# A nanobody against a cold-shock DNA-binding domain protein from Stanieria

Target: MNITPTINYLNLEQNQKVNSLIKEQLNQLESVCHAIQNCYIAIENAHEYQKSGTSYRVTLHLSVAPDQEFLVVRNPDYAQEYESWESIIEDVFTKATHQIIELT

Starting nanobody, numbered sequentially along the chain: QVQLVESGGGLVQAGGSLRLSCAASGSISGINVMGWYRQAPGKERELVAAILLAIGKTYYADSVKGRFTISRDNAKNTVYLQMNSLKPEDTAVYYCAAQNLNAWKKYWGQGTQVTVSS

This is the structural model for those sequences.
Amino acid sequence: MNITPTINYLNLEQNQKVNSLIKEQLNQLESVCHAIQNCYIAIENAHEYQKSGTSYRVTLHLSVAPDQEFLVVRNPDYAQEYESWESIIEDVFTKATHQIIELT
Amino acid sequence: QVQLVESGGGLVQAGGSLRLSCAASGSISGINVMGWYRQAPGKERELVAAILLAIGKTYYADSVKGRFTISRDNAKNTVYLQMNSLKPEDTAVYYCAAQNLNAWKKYWGQGTQVTVSS
Repeated sequence: MNITPTINYLNLEQNQKVNSLIKEQLNQLESVCHAIQNCYIAIENAHEYQKSGTSYRVTLHLSVAPDQEFLVVRNPDYAQEYESWESIIEDVFTKATHQIIELT
Repeated sequence: QVQLVESGGGLVQAGGSLRLSCAASGSISGINVMGWYRQAPGKERELVAAILLAIGKTYYADSVKGRFTISRDNAKNTVYLQMNSLKPEDTAVYYCAAQNLNAWKKYWGQGTQVTVSS
């Protein structure tokens, strides 16, 4: 049974391509883990000041039955000038899947 | 239930390569993840690489990313770990694992020793 992710944009406008990528990533994970109950993801422009090279914070929180919680946070890396939002989103889902595989 | 047979371990010099194989048999219908773990003496067993069998998506530990490749034979219940650019730190017993994530079940092989000399 497919769940609908809760997607929050903080200091950013909604993006349908981002929504679609998140749903695709979640569907891939659901194909092997049917016990996912909730998926929350926040995408935030976490800049405290105005220099170029805007960096994003992405937070992924998964609830998996019966009482497992997985939290992955990808903070801005100010030493790295550019990373696409696709790469960051894929990375947080990859890390979460890795944690689920390790725990079992 | 599920039997896993590893092969391909051995002694190799730093910078060298090895290819591990793991064949799964038995009651495998619910198995949806296969992977490789390793355990060095005095350390905890750690996940090295995994593959989601239905879609072929792969996952790697940071310490091996870019050097190791997990793959599978679609016609057989066999996964491989190609290990390149081996380092002494890769020395460990490597265990194949098969998982049914929906049942929270994990099955282990008996392990194969990989020793990387300098």

All structures and outcomes here are computed, and none has been confirmed by experiment.

## CDR3 and CDR2 contacts

Asn102 to Phe, in the binder's CDR3, is predicted to destabilize the complex. The asparagine lies against target His34 and hydrogen-bonds to its backbone, a bond that a phenyl ring cannot make. The variant has no reliable pose to inspect, and the starting sequence remains the working design.

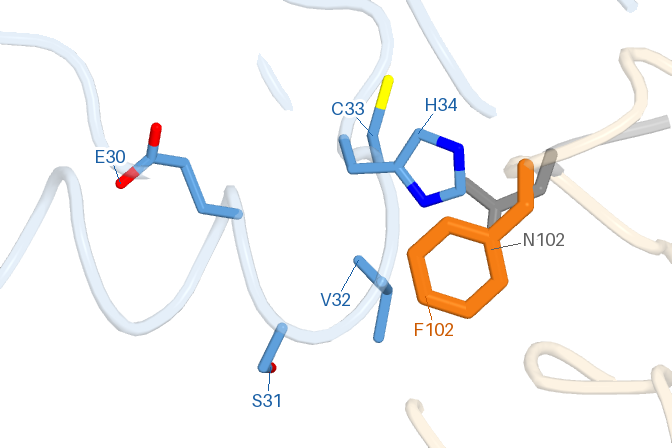
Binder Asn102 to Phe near target Val32 and His34, with the old side chain gray, the new one orange and target residues blue. Throughout, dashed lines are the polar contacts of just the one model drawn; the discussion ignores those that don't recur across predictions.

Tyr59 to Arg, in CDR2, is predicted to reduce affinity sharply. The tyrosine rests on target Thr94 and Thr97, a helical surface that may suit a charged group poorly, though the variant's placement is too uncertain to tell.

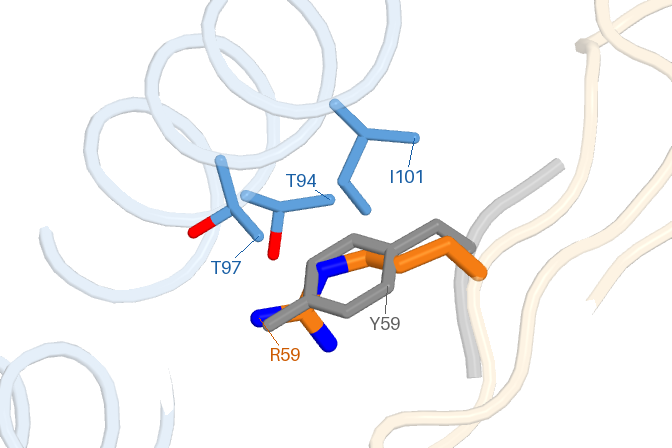
Binder Tyr59 to Arg, with target Thr94, Thr97 and Ile101.

With Ile55 to Val, also in CDR2, computed binding holds steady. Isoleucine leans on target Gln28, while the shorter valine only grazes target Ser31. The extra carbon seems to contribute little, and Ile55 stays for now.

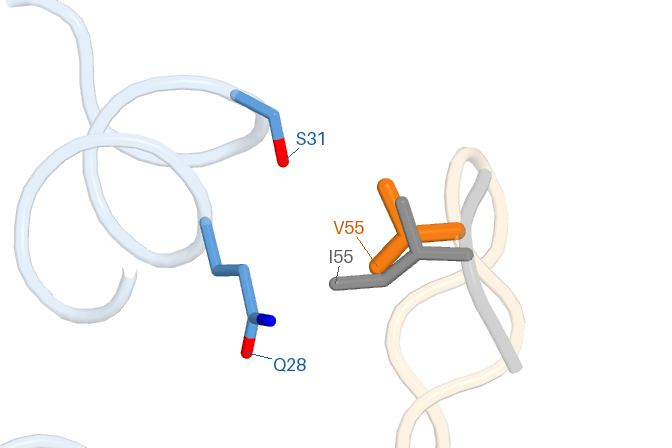
Binder Ile55 to Val, with target Gln28 and Ser31.

Leu52 to Arg, in the same loop, keeps predicted affinity near baseline. Arginine retains leucine's contact with target Val32 and adds hydrogen bonds to target Ser31 and the Gln28 backbone. However, binder Ile55 and Lys57 lose hold of that glutamine, so gains and losses may cancel. Leu52 stays.

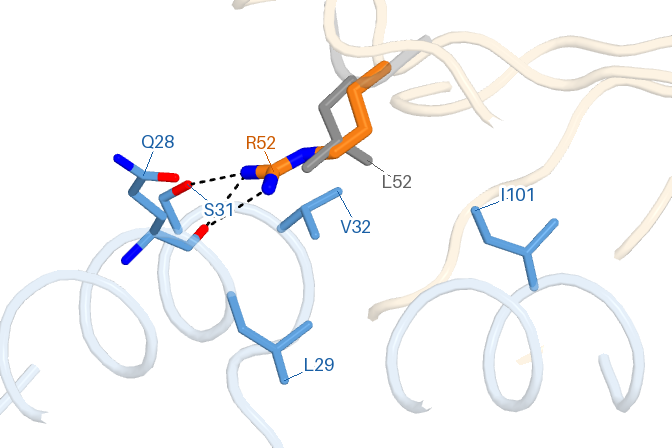
Binder Leu52 to Arg, with target Gln28, Ser31 and Val32.

Together, Leu52 to Tyr and Tyr59 to Phe produce a large loss in modelled binding. One puts a ring where leucine meets target Val32, and the other removes a hydroxyl near target Thr94 and Thr97. No dependable pose emerges, and this pair alone cannot show which matters.

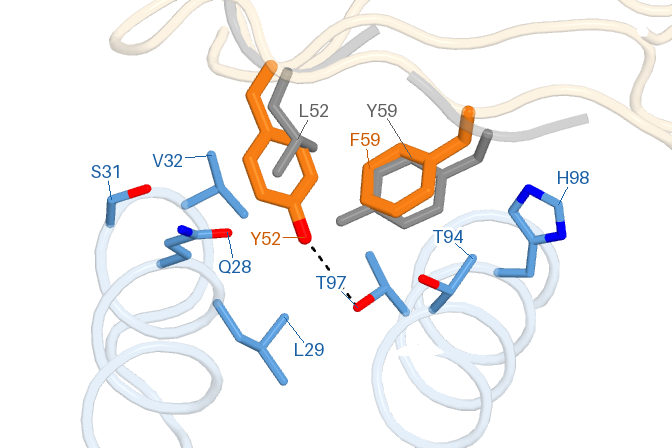
Binder Leu52 to Tyr and Tyr59 to Phe, with target Val32, Thr94 and Thr97.

## CDR2 and the surface around target Val32

The Ala54 to Pro variant is expected to bind more readily than the working design. Alanine makes no lasting contact, whereas proline settles against target Val32, and binder Val33 in CDR1 now reaches that residue too. Proline restricts the backbone, so it may hold CDR2 in a favorable shape while adding nonpolar contact. Pro54 enters the working design.

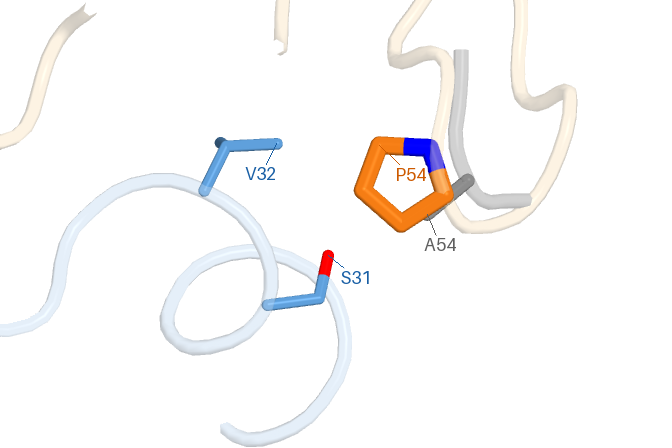
Binder Ala54 to Pro, with target Ser31 and Val32.

Pro54 to Val strongly destabilizes the predicted complex. Valine has no persistent contact with the target, binder Val33 leaves target Val32, and binder Leu101 leaves target Ile100. Since valine is nonpolar and similar in size, proline's advantage probably lies in its ring geometry.

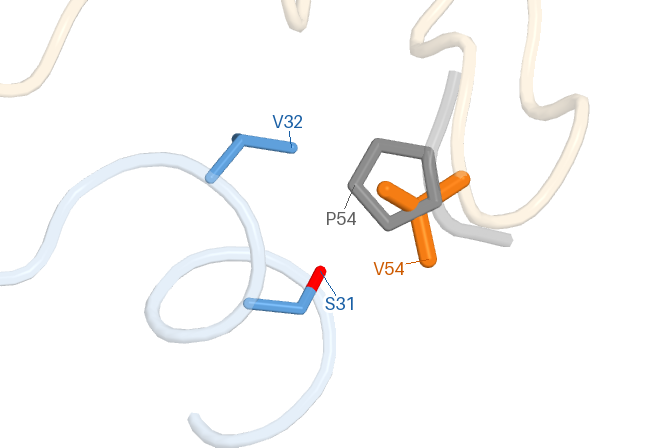
Binder Pro54 to Val, with target Ser31 and Val32.

Pro54 to Thr combined with Leu101 to Gly, in CDR3, is predicted to weaken binding greatly. Besides the proline ring, this removes a side chain that spans target Val32, Ile100, Ile101 and Thr104. Either loss could be costly, and the variant cannot be placed with confidence.

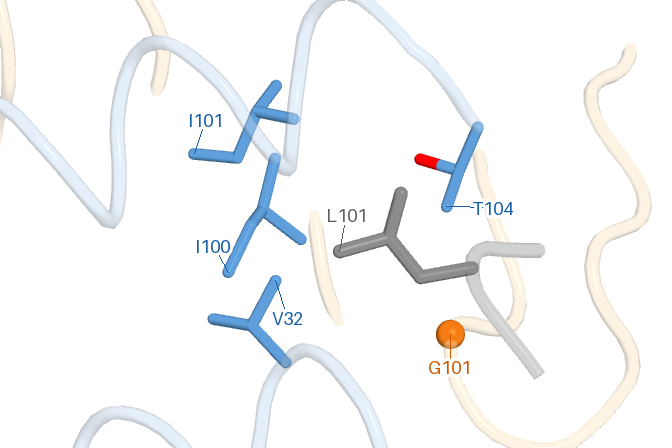
Binder Leu101 to Gly, with target Val32, Ile100, Ile101 and Thr104.

Computed binding worsens with Lys57 to Ser in CDR2. Lysine reaches out to hydrogen-bond with target Gln25 and Gln28, while serine merely brushes the latter. The position appears to need a long hydrogen-bond donor.

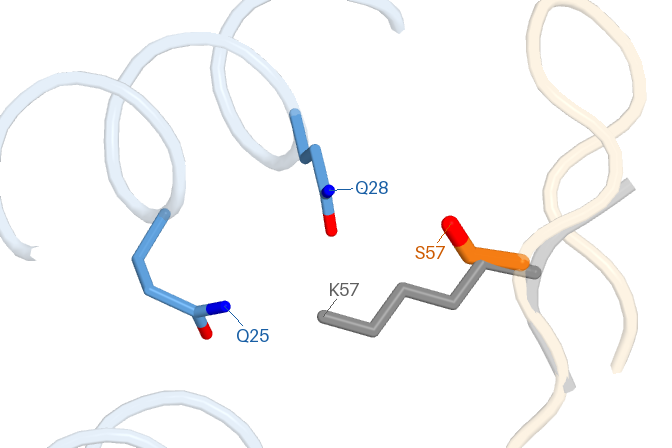
Binder Lys57 to Ser, with target Gln25 and Gln28.

Leu52 to Tyr, now on its own, lowers predicted affinity steeply. Leucine's contact with target Val32 gives way to an unresolved binding mode. Because the long but flexible arginine is tolerated, the likely trouble is the broad, rigid ring, which could also account for the earlier result with Phe59.

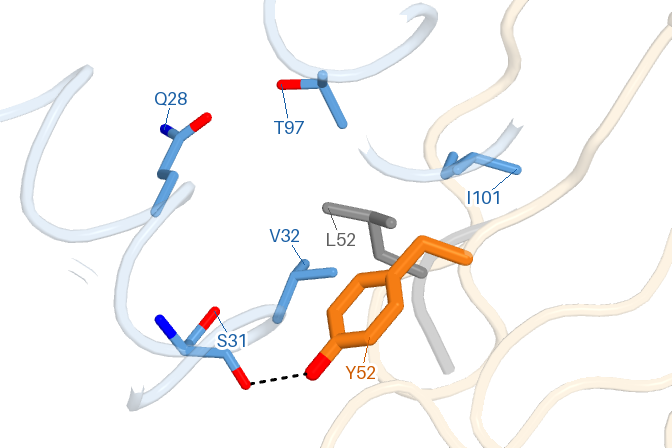
Binder Leu52 to Tyr, with target Val32, Thr97 and Ile101.

## The target's helices and C-terminus

Trp104 to Phe, in CDR3, produces essentially no net change in modelled binding. Tryptophan covers target Gln68, Leu103 and Thr104, while phenylalanine only skims target Ala35, Ala65 and Thr104. Binder Leu101 and Lys106 also lose some packing, so the contacts do not explain the tolerance. Trp104 is retained.

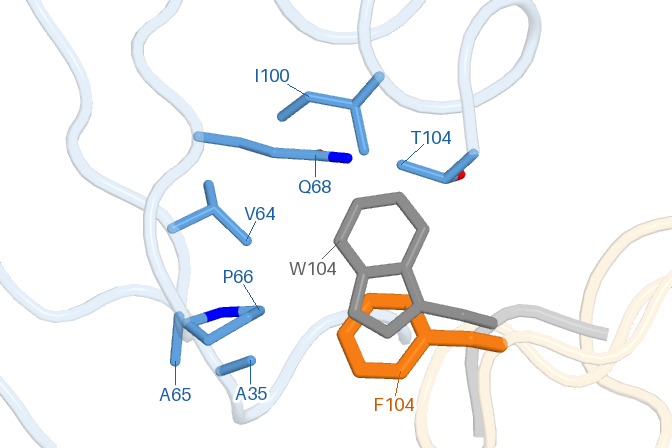
Binder Trp104 to Phe, with target Ala35, Ala65, Gln68 and Thr104.

The Tyr59 to Lys variant is expected to bind less readily than the working design. Lysine hydrogen-bonds to target Thr94 but gives up the packing against target Thr97. Framework Asp62 of the binder gains a salt bridge to target Lys95, while nearing the like-charged target Asp91. Binder Lys57 loses its bond to target Gln28, and binder Leu101 leaves target Ile100. Taken with arginine, this suggests that long, charged side chains fit position 59 poorly.

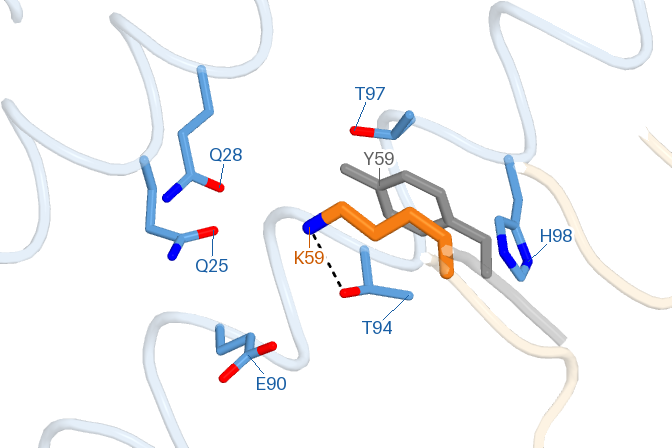
Binder Tyr59 to Lys, with target Thr94, Thr97 and His98.

Asn32 to Tyr, in CDR1, together with Pro54 to Met is predicted to destabilize the complex severely. Both original residues touch target Val32, and the asparagine also bonds to its backbone. Larger side chains might crowd this spot, but no trustworthy pose is available and neither mutation is isolated.

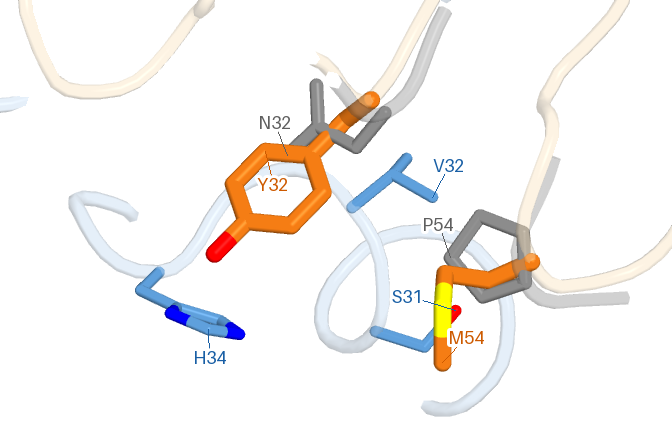
Binder Asn32 to Tyr and Pro54 to Met, with target Ser31, Val32 and His34.

Ile55 to Val paired with Tyr59 to Ile is predicted to enhance affinity. Val55 keeps the contact with target Gln28, and Ile59 keeps those with target Thr94 and Thr97. Binder Leu52 now reaches target Thr97, although binder Trp104 leaves target Gln68. A compact, branched side chain plausibly nests well against the threonine methyl groups. Val55 alone was neutral, which points toward Ile59, but that comparison predates Pro54 and the credit remains shared. Both join the working design.

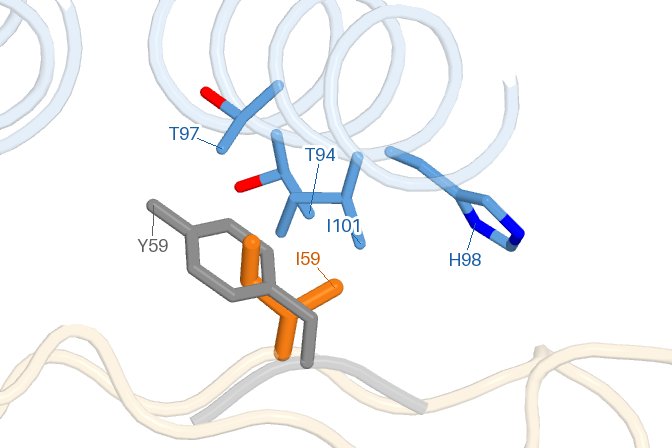
Binder Tyr59 to Ile, with target Thr94, Thr97, His98 and Ile101.

Computed binding is much worse with Pro54 to Ser plus Lys57 to Ser. Ser54 hydrogen-bonds to target Ser31 but lacks proline's packing there and on target Val32. Ser57 bonds to target Gln28, while lysine's link to target Gln25 disappears. The new bonds seem a poor exchange for the ring and the reach.

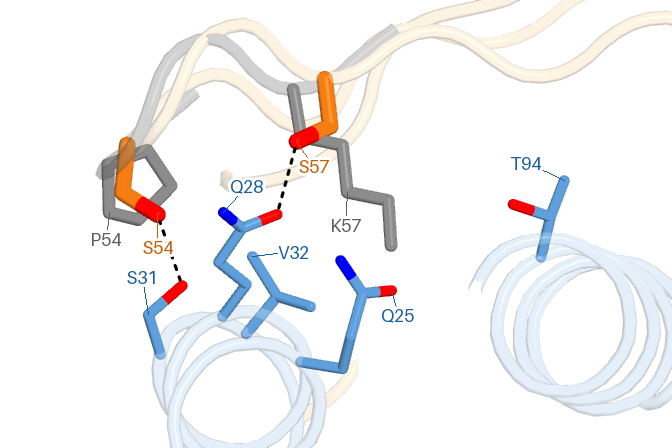
Binder Pro54 to Ser and Lys57 to Ser, with target Gln25, Gln28, Ser31 and Val32.

## The target's His34 loop and the adjoining helix

Leu101 to Val raises predicted affinity. Valine still touches target Val32 and Thr104, but trades target Ile101 for Cys33. Binder Asn102 gains a bond to the target Val32 backbone, and binder Trp104 regains target Gln68. Against this, binder Lys106 stops packing on target Thr104, and binder Asp62 sits close to target Asp91. The shorter side chain may let CDR3 seat more snugly against the target loop. Val101 is carried forward.

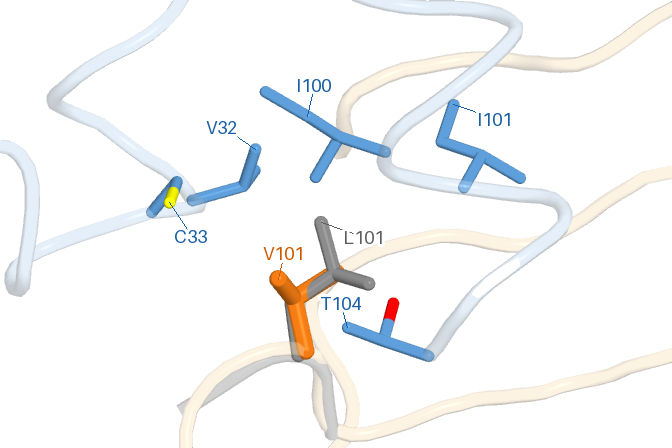
Binder Leu101 to Val, with target Val32, Cys33, Ile101 and Thr104.

Val55 to Ile together with Lys57 to Gln produces a loss in modelled binding. Isoleucine adds contact with target Ser31. Glutamine still lies against target Gln28, but lacks lysine's hydrogen bonds to it and to target Gln25. Those missing bonds are the likelier cause, given the result with Ser57 alone, though the mutations are not separated here.

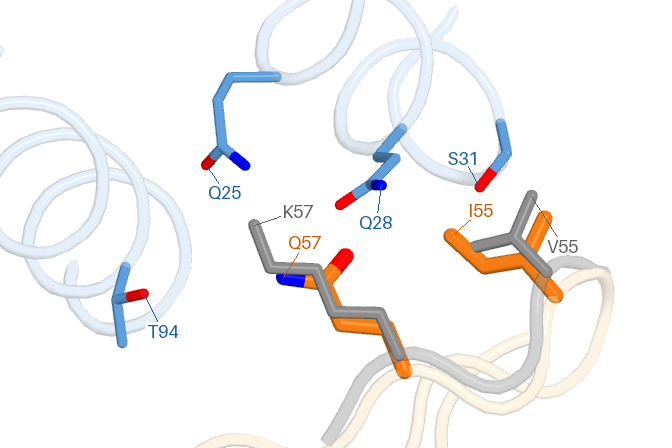
Binder Val55 to Ile and Lys57 to Gln, with target Gln25, Gln28 and Ser31.

The variant with Val55 to Ile and Asn102 to Tyr is expected to bind far less readily. Ile55 again reaches target Ser31. Tyrosine spreads over target Val32, Cys33 and His34 and bonds to the Ser31 backbone, but forfeits asparagine's bonds to target Val32 and His34. Binder Lys57 also loses its bond to target Gln25. As with Phe102, a ring may suit this site poorly, although Ile55 could contribute.

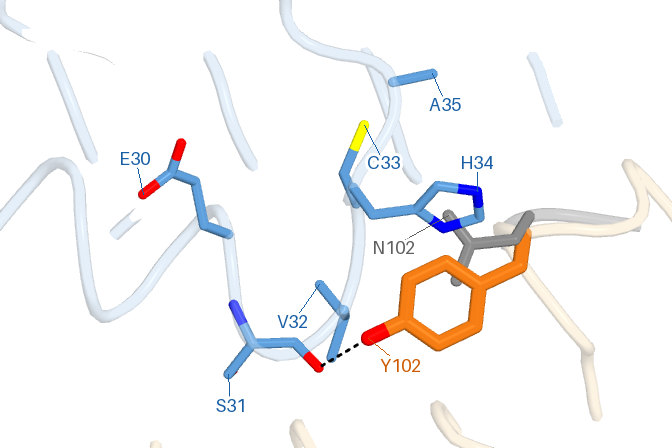
Binder Asn102 to Tyr, with target Ser31, Val32, Cys33 and His34.

Asn102 to His destabilizes the predicted complex. Histidine preserves the hydrogen bonds to target Val32 and His34 and adds packing, so the local contacts do not explain the loss. Farther away, binder Asp62 loses its salt bridge to target Lys95, though it also escapes target Asp91. The ring may shift the way the nanobody sits.

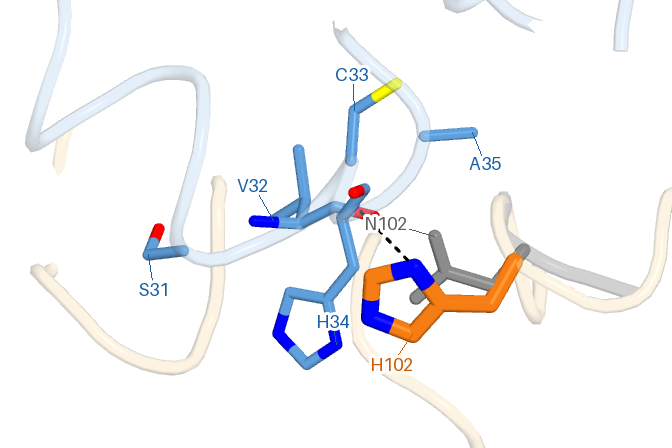
Binder Asn102 to His, with target Val32, Cys33 and His34.

## What this target wants from a binder

The best design carries Pro54, Val55, Ile59 and Val101. It is predicted to bind far better than the starting nanobody, with a confidently modelled interface.

Final sequence: QVQLVESGGGLVQAGGSLRLSCAASGSISGINVMGWYRQAPGKERELVAAILLPVGKTIYADSVKGRFTISRDNAKNTVYLQMNSLKPEDTAVYYCAAQNVNAWKKYWGQGTQVTVSS

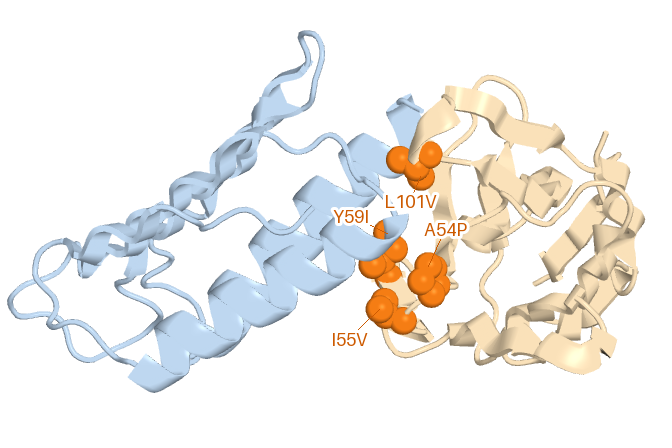
The whole final complex, with the target pale blue, the binder pale orange and side chains that differ from the start as orange spheres.

The predictions favor compact, nonpolar side chains around target Val32: leucine at binder position 52, proline at 54 and valine at 101. Isoleucine at binder position 59, alongside valine at 55, suits the helix bearing target Thr94, Thr97 and His98.

Beside this packing, they favor polar groups of the right length. Binder Lys57 reaches target Gln25 and Gln28, while the small amide of binder Asn102 fits the target backbone at Val32 and His34. Binder Asn32 also bonds to target Val32, and binder Val33, Leu47, Gln99 and Lys106 engage the stretch around target Ile101, but none of these is varied alone.

The models tolerate binder Arg52, Phe104 and either valine or isoleucine at 55. They argue against tyrosine at 52, replacing Pro54, shortening Lys57, a positive charge at 59 and aromatic rings at 102. Added bulk or a new hydrogen bond is no guarantee of better predicted binding when it costs the fit of neighboring residues.